Interviewer: The target is fungal ribosomal protein S16, with this sequence: MVVKIRLQRFGVKKHPFYHIVVSNARTARQSKPIEKLGTYDPIPQDGVKNIEINFLRTKYWIGVGAQPTDVVYKLLEKISLLPPKPHLSKKTEKEK

The starting minibinder is: GIARIEVPSPYRVLIFVADDEGLHLLLDARREGGSPIMYFYLYPNVSDSVIKSAVEEAKRILNQ

Structure prediction before any mutation:
Amino acid sequence: MVVKIRLQRFGVKKHPFYHIVVSNARTARQSKPIEKLGTYDPIPQDGVKNIEINFLRTKYWIGVGAQPTDVVYKLLEKISLLPPKPHLSKKTEKEK
Amino acid sequence: GIARIEVPSPYRVLIFVADDEGLHLLLDARREGGSPIMYFYLYPNVSDSVIKSAVEEAKRILNQ
């Protein structure tokens, strides 16, 4: 079973609001998640990005092998929950 | 860097930064039931090193 940490979209068309959730990779993104870790408001009214996160639960899921999506990884890196992304250059950079 | 730290209770830390427009809340960290929940207010010009410092300070205060 592959577990991911990904964003679920909420809010209205012009004011998106996300839940940061743990879910099975095989389920639809908007289906009921295994656990909610927090929230993310990428562009509130004044351009400030708001992140709410449960540090302990997030570190637990990472430790047991849950895979953050690229967007989630960048958020967790920004708040110093995860280190800077390791080099992933081998796969996509060979396209010359 | 960090401009101000407030500790309203043993279970809550508020960390502020300052710029030309004044003092701004960066991090509101709360320990509720043993699990710290952190609220970040990430202004466009805040540096990664300041965010890292704020997280480390909040963890130190809440865990001690």

Designer: All structures and binding effects here are computed rather than measured, and may be mistaken.

Interviewer: Does L42->E + I51->Y in the binder improve recognition of the target?

Designer: No, predicted recognition worsens sharply. In the parent, meaning the best design so far, strand residue L42 makes a backbone hydrogen bond with target K49 and rests against it, while the binder's helix residue I51 meets target K78. The variant has no reliable bound model. The new charge or the added bulk could be responsible.

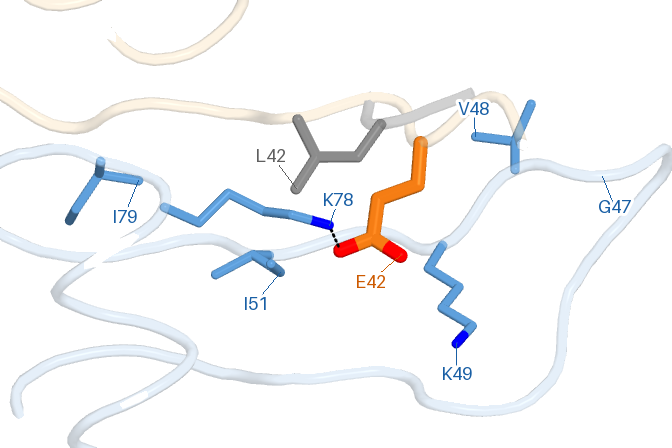
L42->E near target K49, I51 and K78, with the old side chain gray, the new one orange and target residues blue. Dashes in these pictures mark polar contacts in a single prediction; the text counts only contacts that most of the models share.

Interviewer: How does F40->W stack up against the parent on binding?

Designer: Far behind it, as predicted. Binder F40 pairs its backbone with target I51 and nestles its ring against target I51 and I79. With tryptophan, no convincing complex emerges, possibly because the larger ring does not fit this hydrophobic patch.

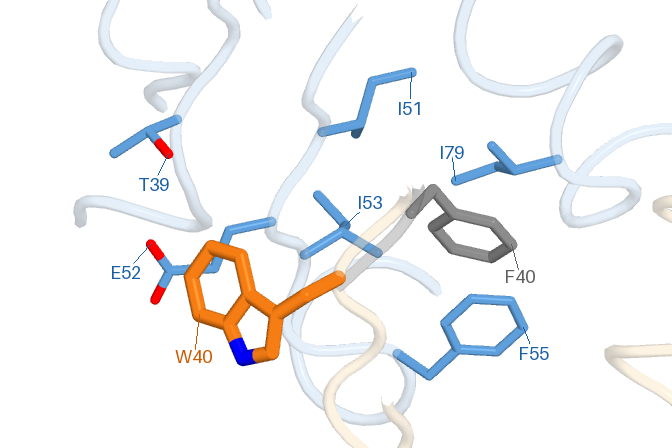
F40->W, laid onto the parent's pose, near target I51, I53 and I79.

Interviewer: Does F40->V + D48->E raise, lower or preserve binding?

Designer: It lowers predicted binding greatly, leaving the binder's placement uncertain. Valine may be too short to cover target I51 and I79. Glutamate keeps the charge behind binder D48's salt bridge with target K78, but changes its reach. The two effects cannot be separated here.

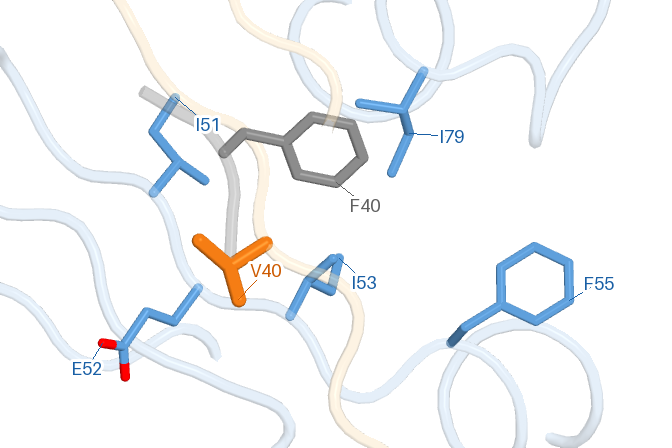
F40->V with target I51, I53, F55 and I79.

Interviewer: Is F40->L + L42->S likely to gain or lose affinity?

Designer: It is expected to lose a great deal, and no dependable bound arrangement appears. Both substitutions remove nonpolar surface from the binder strand, one beside target I51 and I79, the other beside target K49, so either might contribute. The starting design remains the parent.

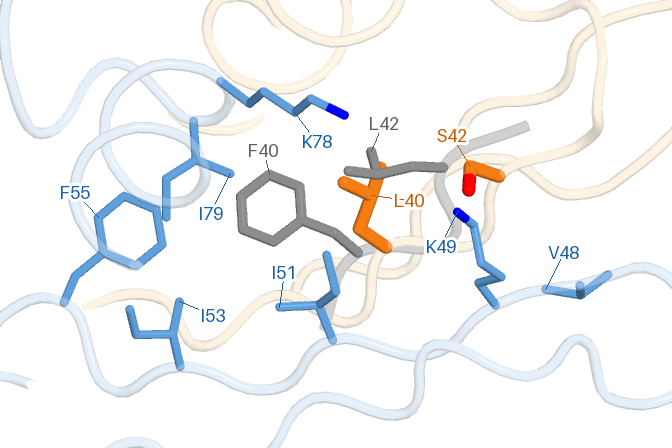
F40->L + L42->S with target K49, I51, I53 and I79.

Interviewer: Does P36->I confer better recognition?

Designer: Yes, modelled recognition improves, and I36 is carried forward. It keeps proline's backbone hydrogen bond with target F55 and adds side-chain contact with that residue. Isoleucine also suits a strand better than proline does, which may help. Farther along, binder F40 gains a backbone bond to target N50, while binder L42 loses its bond to target K49.

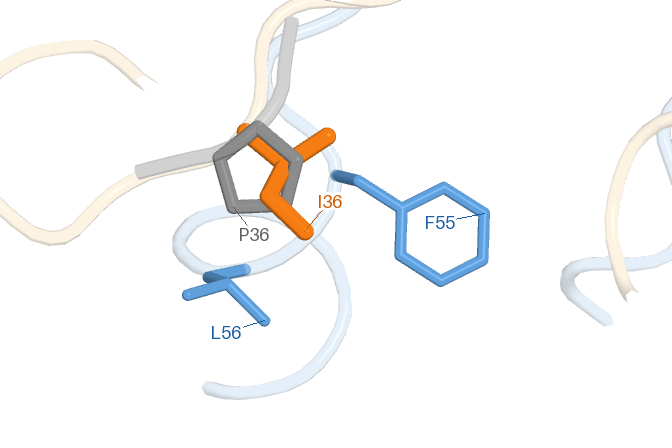
P36->I beside target F55 and L56.

Interviewer: How does M38->Y compare with this parent?

Designer: Roughly level in predicted binding, so M38 stays. Tyrosine retains the backbone bond to target I53 and the contact with target F55, and also leans on I53. Meanwhile, binder I36 loses its packing against target F55, so gains and losses may cancel.

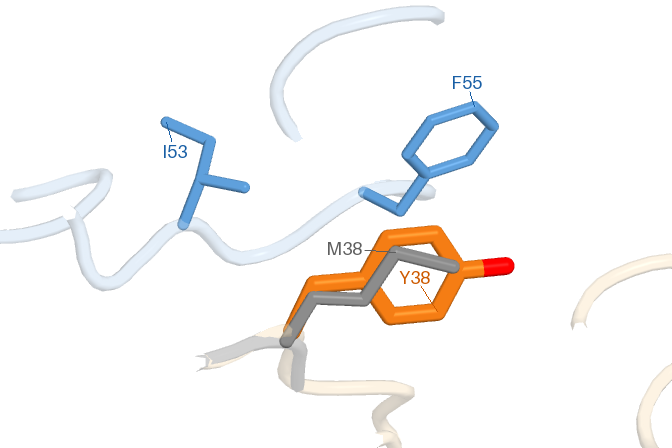
M38->Y beside target I53 and F55.

Interviewer: Is binding raised, lowered or preserved by I37->L + F40->E?

Designer: Greatly lowered, by prediction, with no trustworthy model of the complex. Binder I37 lies against target N54, and leucine is chemically similar. Putting a charge where binder F40 meets target I51 and I79 seems more disruptive, though this pair cannot establish that.

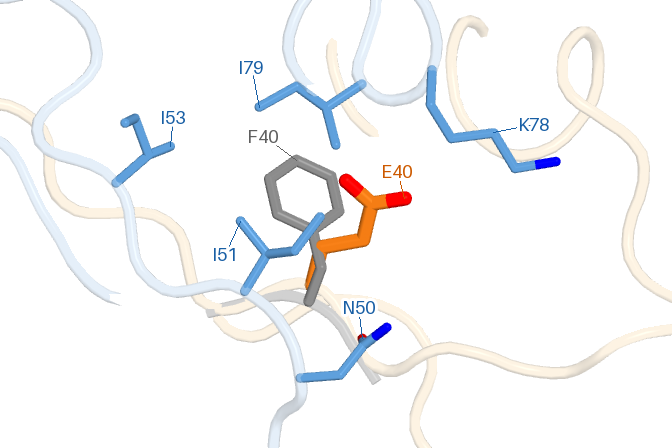
F40->E, overlaid on the parent's pose, near target N50, I51 and I79.

Interviewer: Would you expect Y41->R to gain or lose affinity?

Designer: I expect a gain, and R41 joins the parent. Tyrosine lies against target G47, V48 and K49. Arginine keeps the V48 contact and hydrogen-bonds to target N50, plausibly because it combines a long nonpolar stem with a polar tip. Binder L42 also recovers its backbone bond to target K49 and touches target I51, although the backbone bonds to target N50 go.

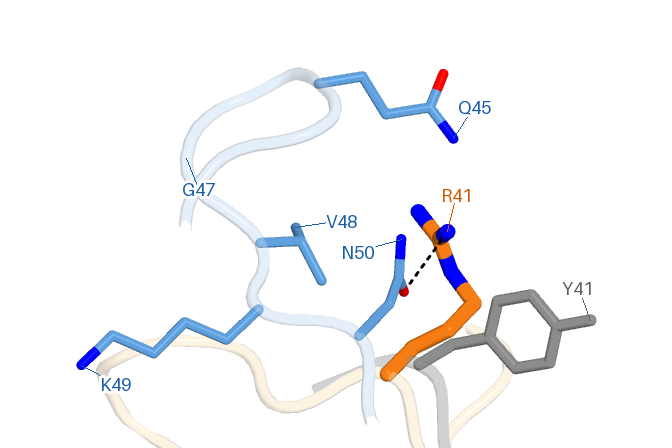
Y41->R with target G47, V48, K49 and N50.

Interviewer: Does the binder substitution I51->L improve recognition?

Designer: No, computed recognition worsens. In the parent, this helix isoleucine touches both target K78 and I79, whereas leucine reaches only K78. The two side chains are equal in size, so the position of the branch probably matters.

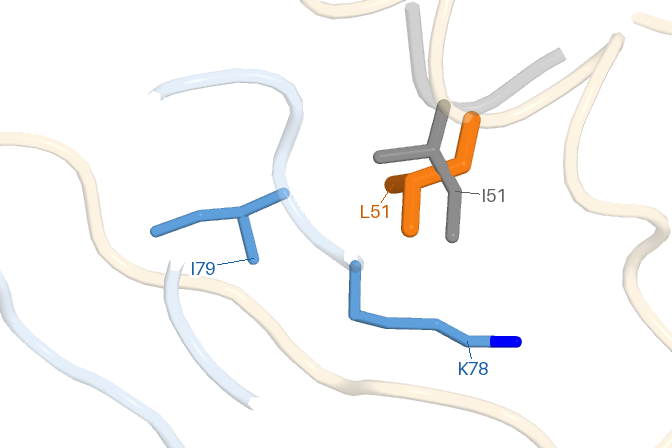
Binder I51->L beside target K78 and I79.

Interviewer: Where does F40->M stand against the parent?

Designer: Far behind in predicted binding. Methionine keeps the backbone bond to target I51 and still touches target I51 and I79, while binder R41 loses its hydrogen bond to target N50. Those contacts hardly explain so large a drop. Perhaps a flexible chain fills the patch less well than a flat, rigid ring.

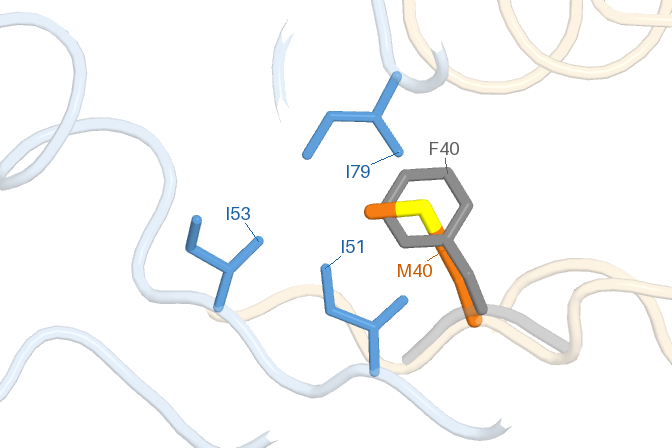
F40->M with target I51, I53 and I79.

Interviewer: What does I36->S + R41->A do to binding?

Designer: It lowers predicted binding steeply, and the binder has no settled position. Serine could still make the backbone bond to target F55 but offers little nonpolar surface, and alanine cannot reproduce arginine's hydrogen bond to target N50. Either loss may matter.

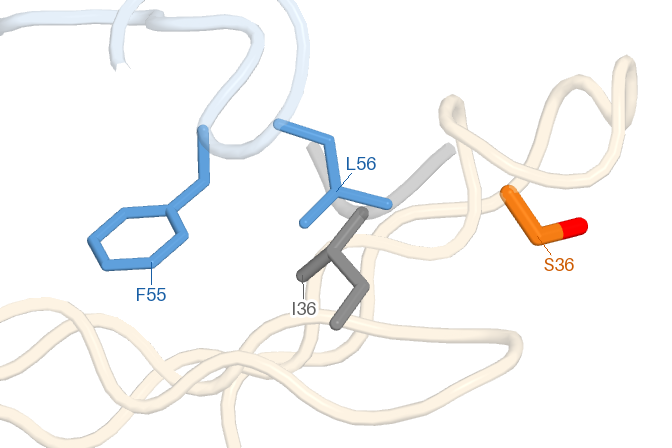
I36->S, placed on the parent's pose, beside target F55 and L56.

Interviewer: Is Y39->D likely to gain or lose affinity?

Designer: It is predicted to lose affinity. Binder Y39 rests against target E52, and aspartate puts a negative charge beside that glutamate, so repulsion is a likely cause. Aspartate gains a hydrogen bond to target N50, but binder R41 loses its own. A new salt bridge between binder R30 and target E52 apparently cannot compensate.

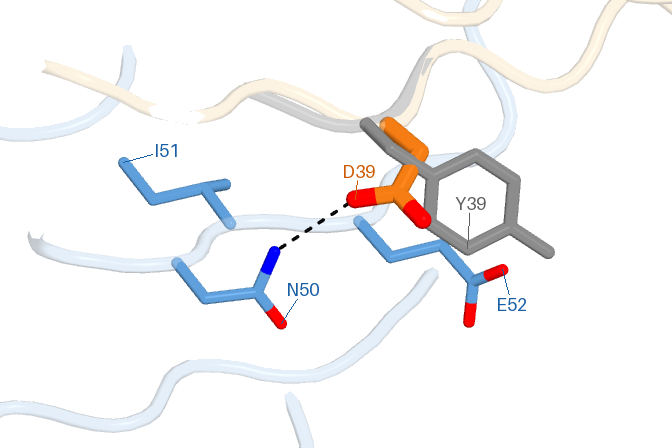
Y39->D with target N50, I51 and E52.

Interviewer: Does F40->A + R41->S give better recognition?

Designer: No, predicted recognition is much worse, with no credible docked structure. Alanine removes the ring that covers target I51 and I79, and serine probably lacks arginine's reach toward target V48 and N50. Their separate shares are unknown.

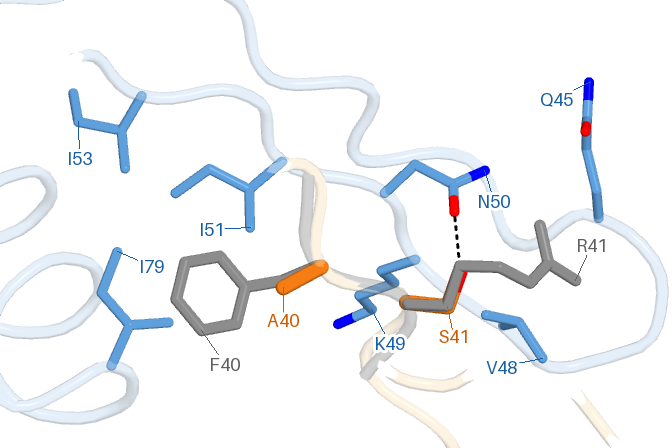
F40->A + R41->S with target V48, N50, I51 and I79.

Interviewer: How does K52->I measure up to the parent?

Designer: Far behind it on computed binding. Binder K52, on the helix, lies against target loop residue S80, which isoleucine only grazes. A long side chain with a polar end may suit that spot better, but this contact alone does not account for the size of the loss.

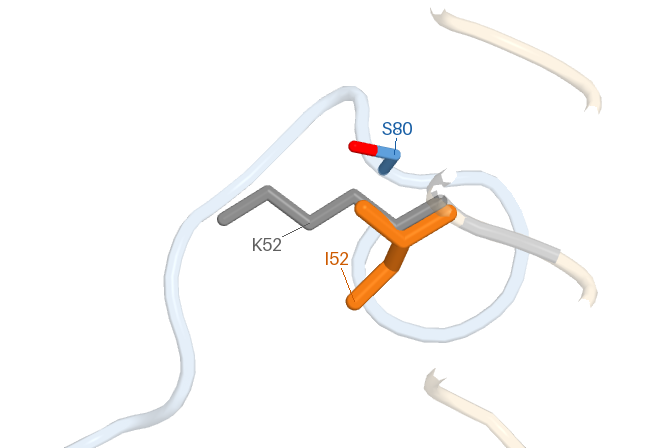
K52->I beside target S80.

Interviewer: Does M38->V raise, lower or preserve binding?

Designer: It preserves predicted binding, and the parent is unchanged. Valine keeps both the backbone bond to target I53 and the contact with target F55, while neighboring contacts shuffle. Since methionine, tyrosine and valine fare alike, backbone pairing seems more important here than side-chain size.

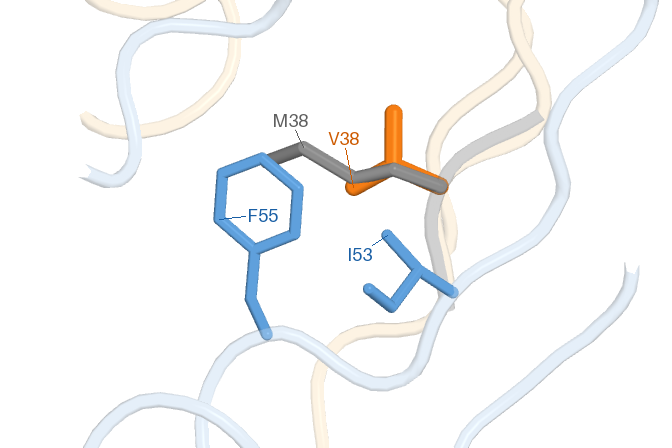
M38->V beside target I53 and F55.

Interviewer: Should G34->E gain or lose affinity?

Designer: Likely neither; modelled affinity holds, and G34 stays. This binder loop position scarcely reaches target L56 with either residue, which probably explains the indifference. Elsewhere, binder S35 gains a hydrogen bond to target N54, and binder K59 loses contact with target F55.

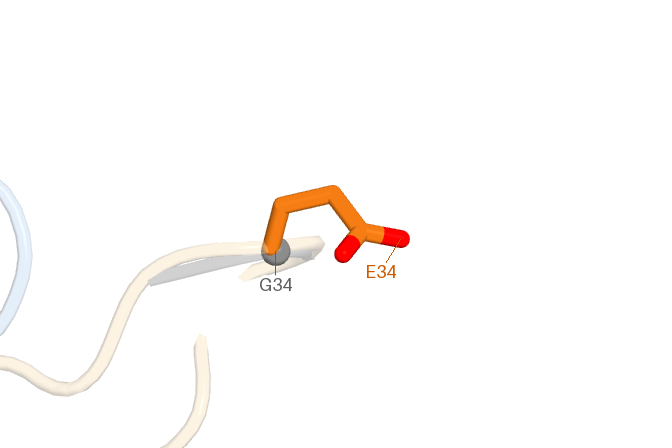
G34->E, with no target residue close enough to be drawn.

Interviewer: Does F40->L + P44->Q improve recognition?

Designer: No, it worsens greatly in the prediction. Leucine keeps the backbone bond to target I51 but loses phenylalanine's packing against target I51 and I79. Binder position 44 only brushes target G47 before and after. That points toward the missing ring, although replacing proline could also alter the loop.

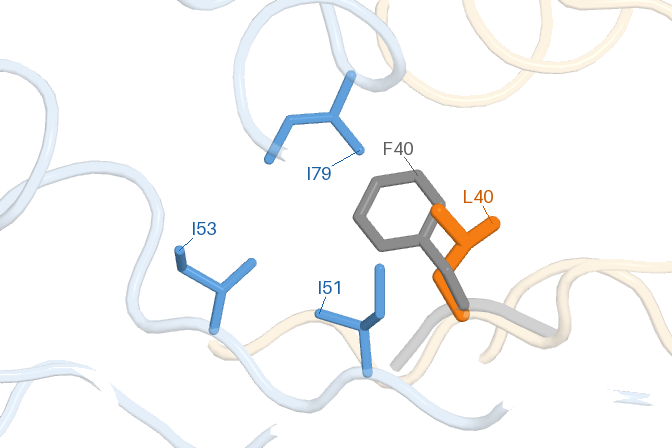
F40->L with target I51, I53 and I79.

Interviewer: How does S35->D + K59->L stack up against the parent?

Designer: Ahead of it in predicted binding, and both substitutions are kept. Binder S35 hardly meets target N54, whereas aspartate rests against it and forms a hydrogen bond. On the helix, leucine maintains the contact with target F55 and removes a positive charge close to the target's own K59. Either change, or both, could supply the benefit.

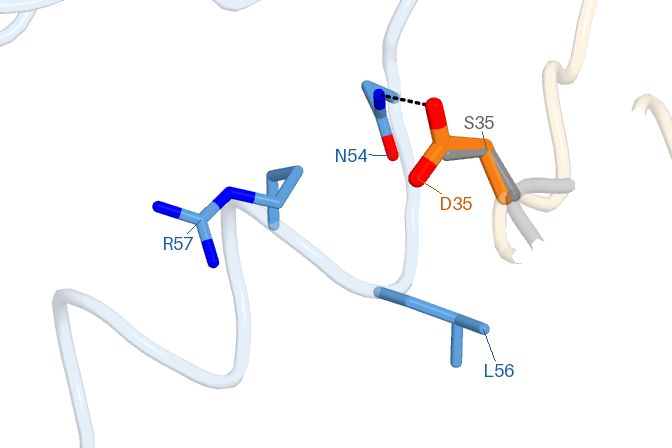
S35->D with target N54, L56 and R57.

Interviewer: Does M38->R + F40->L raise, lower or preserve binding?

Designer: It lowers predicted binding severely, and the complex cannot be modelled with confidence. Arginine brings a charge to where binder M38 touches target F55, while leucine again removes the ring facing target I51 and I79. Arginine's own effect remains unresolved.

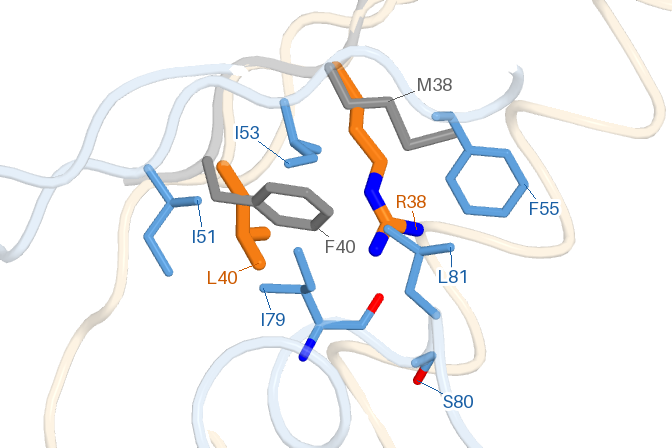
M38->R + F40->L, superimposed on the parent's pose, near target I51, I53, F55 and I79.

Interviewer: Which design comes out best overall?

Designer: The one carrying S35->D + P36->I + Y41->R + K59->L. Its predicted binding is far better than the starting design's, and its interface is confidently modelled.

Its sequence is: GIARIEVPSPYRVLIFVADDEGLHLLLDARREGGDIIMYFRLYPNVSDSVIKSAVEEALRILNQ

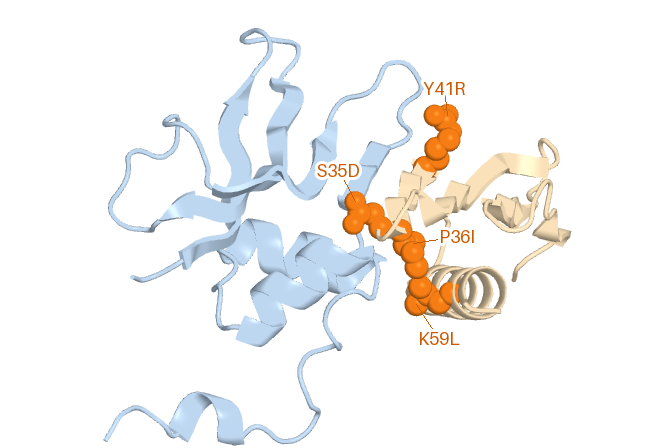
The final complex, with the target pale blue, the binder pale orange and side chains that differ from the start as orange spheres.

Interviewer: What does this target want from a binder?

Designer: The predictions favor a binder strand whose positions 36, 38, 40 and 42 pair through the backbone with target F55, I53, I51 and K49, respectively. At its center they favor phenylalanine at 40, against target I51 and I79. Every variant replacing it fares far worse, including those with only tryptophan or methionine substituted.

Along that strand, they prefer isoleucine to proline at 36, beside target F55 and L56, and arginine to tyrosine at 41, reaching target N50. Binder position 38 accepts methionine, tyrosine or valine. Leucine at 42 seems worth keeping, though it changes only alongside other substitutions.

On the binder helix, the favored design keeps I51 against target K78, K52 against target S80, and a salt bridge from D48 to target K78. Binder D35 and L59 are favored as a pair, offering a hydrogen-bond partner for target N54 and an uncharged neighbor for target F55. The predictions argue against an acidic residue at binder position 39 next to target E52, and against assuming that one hydrophobic side chain can stand in for another at binder positions 40 and 51.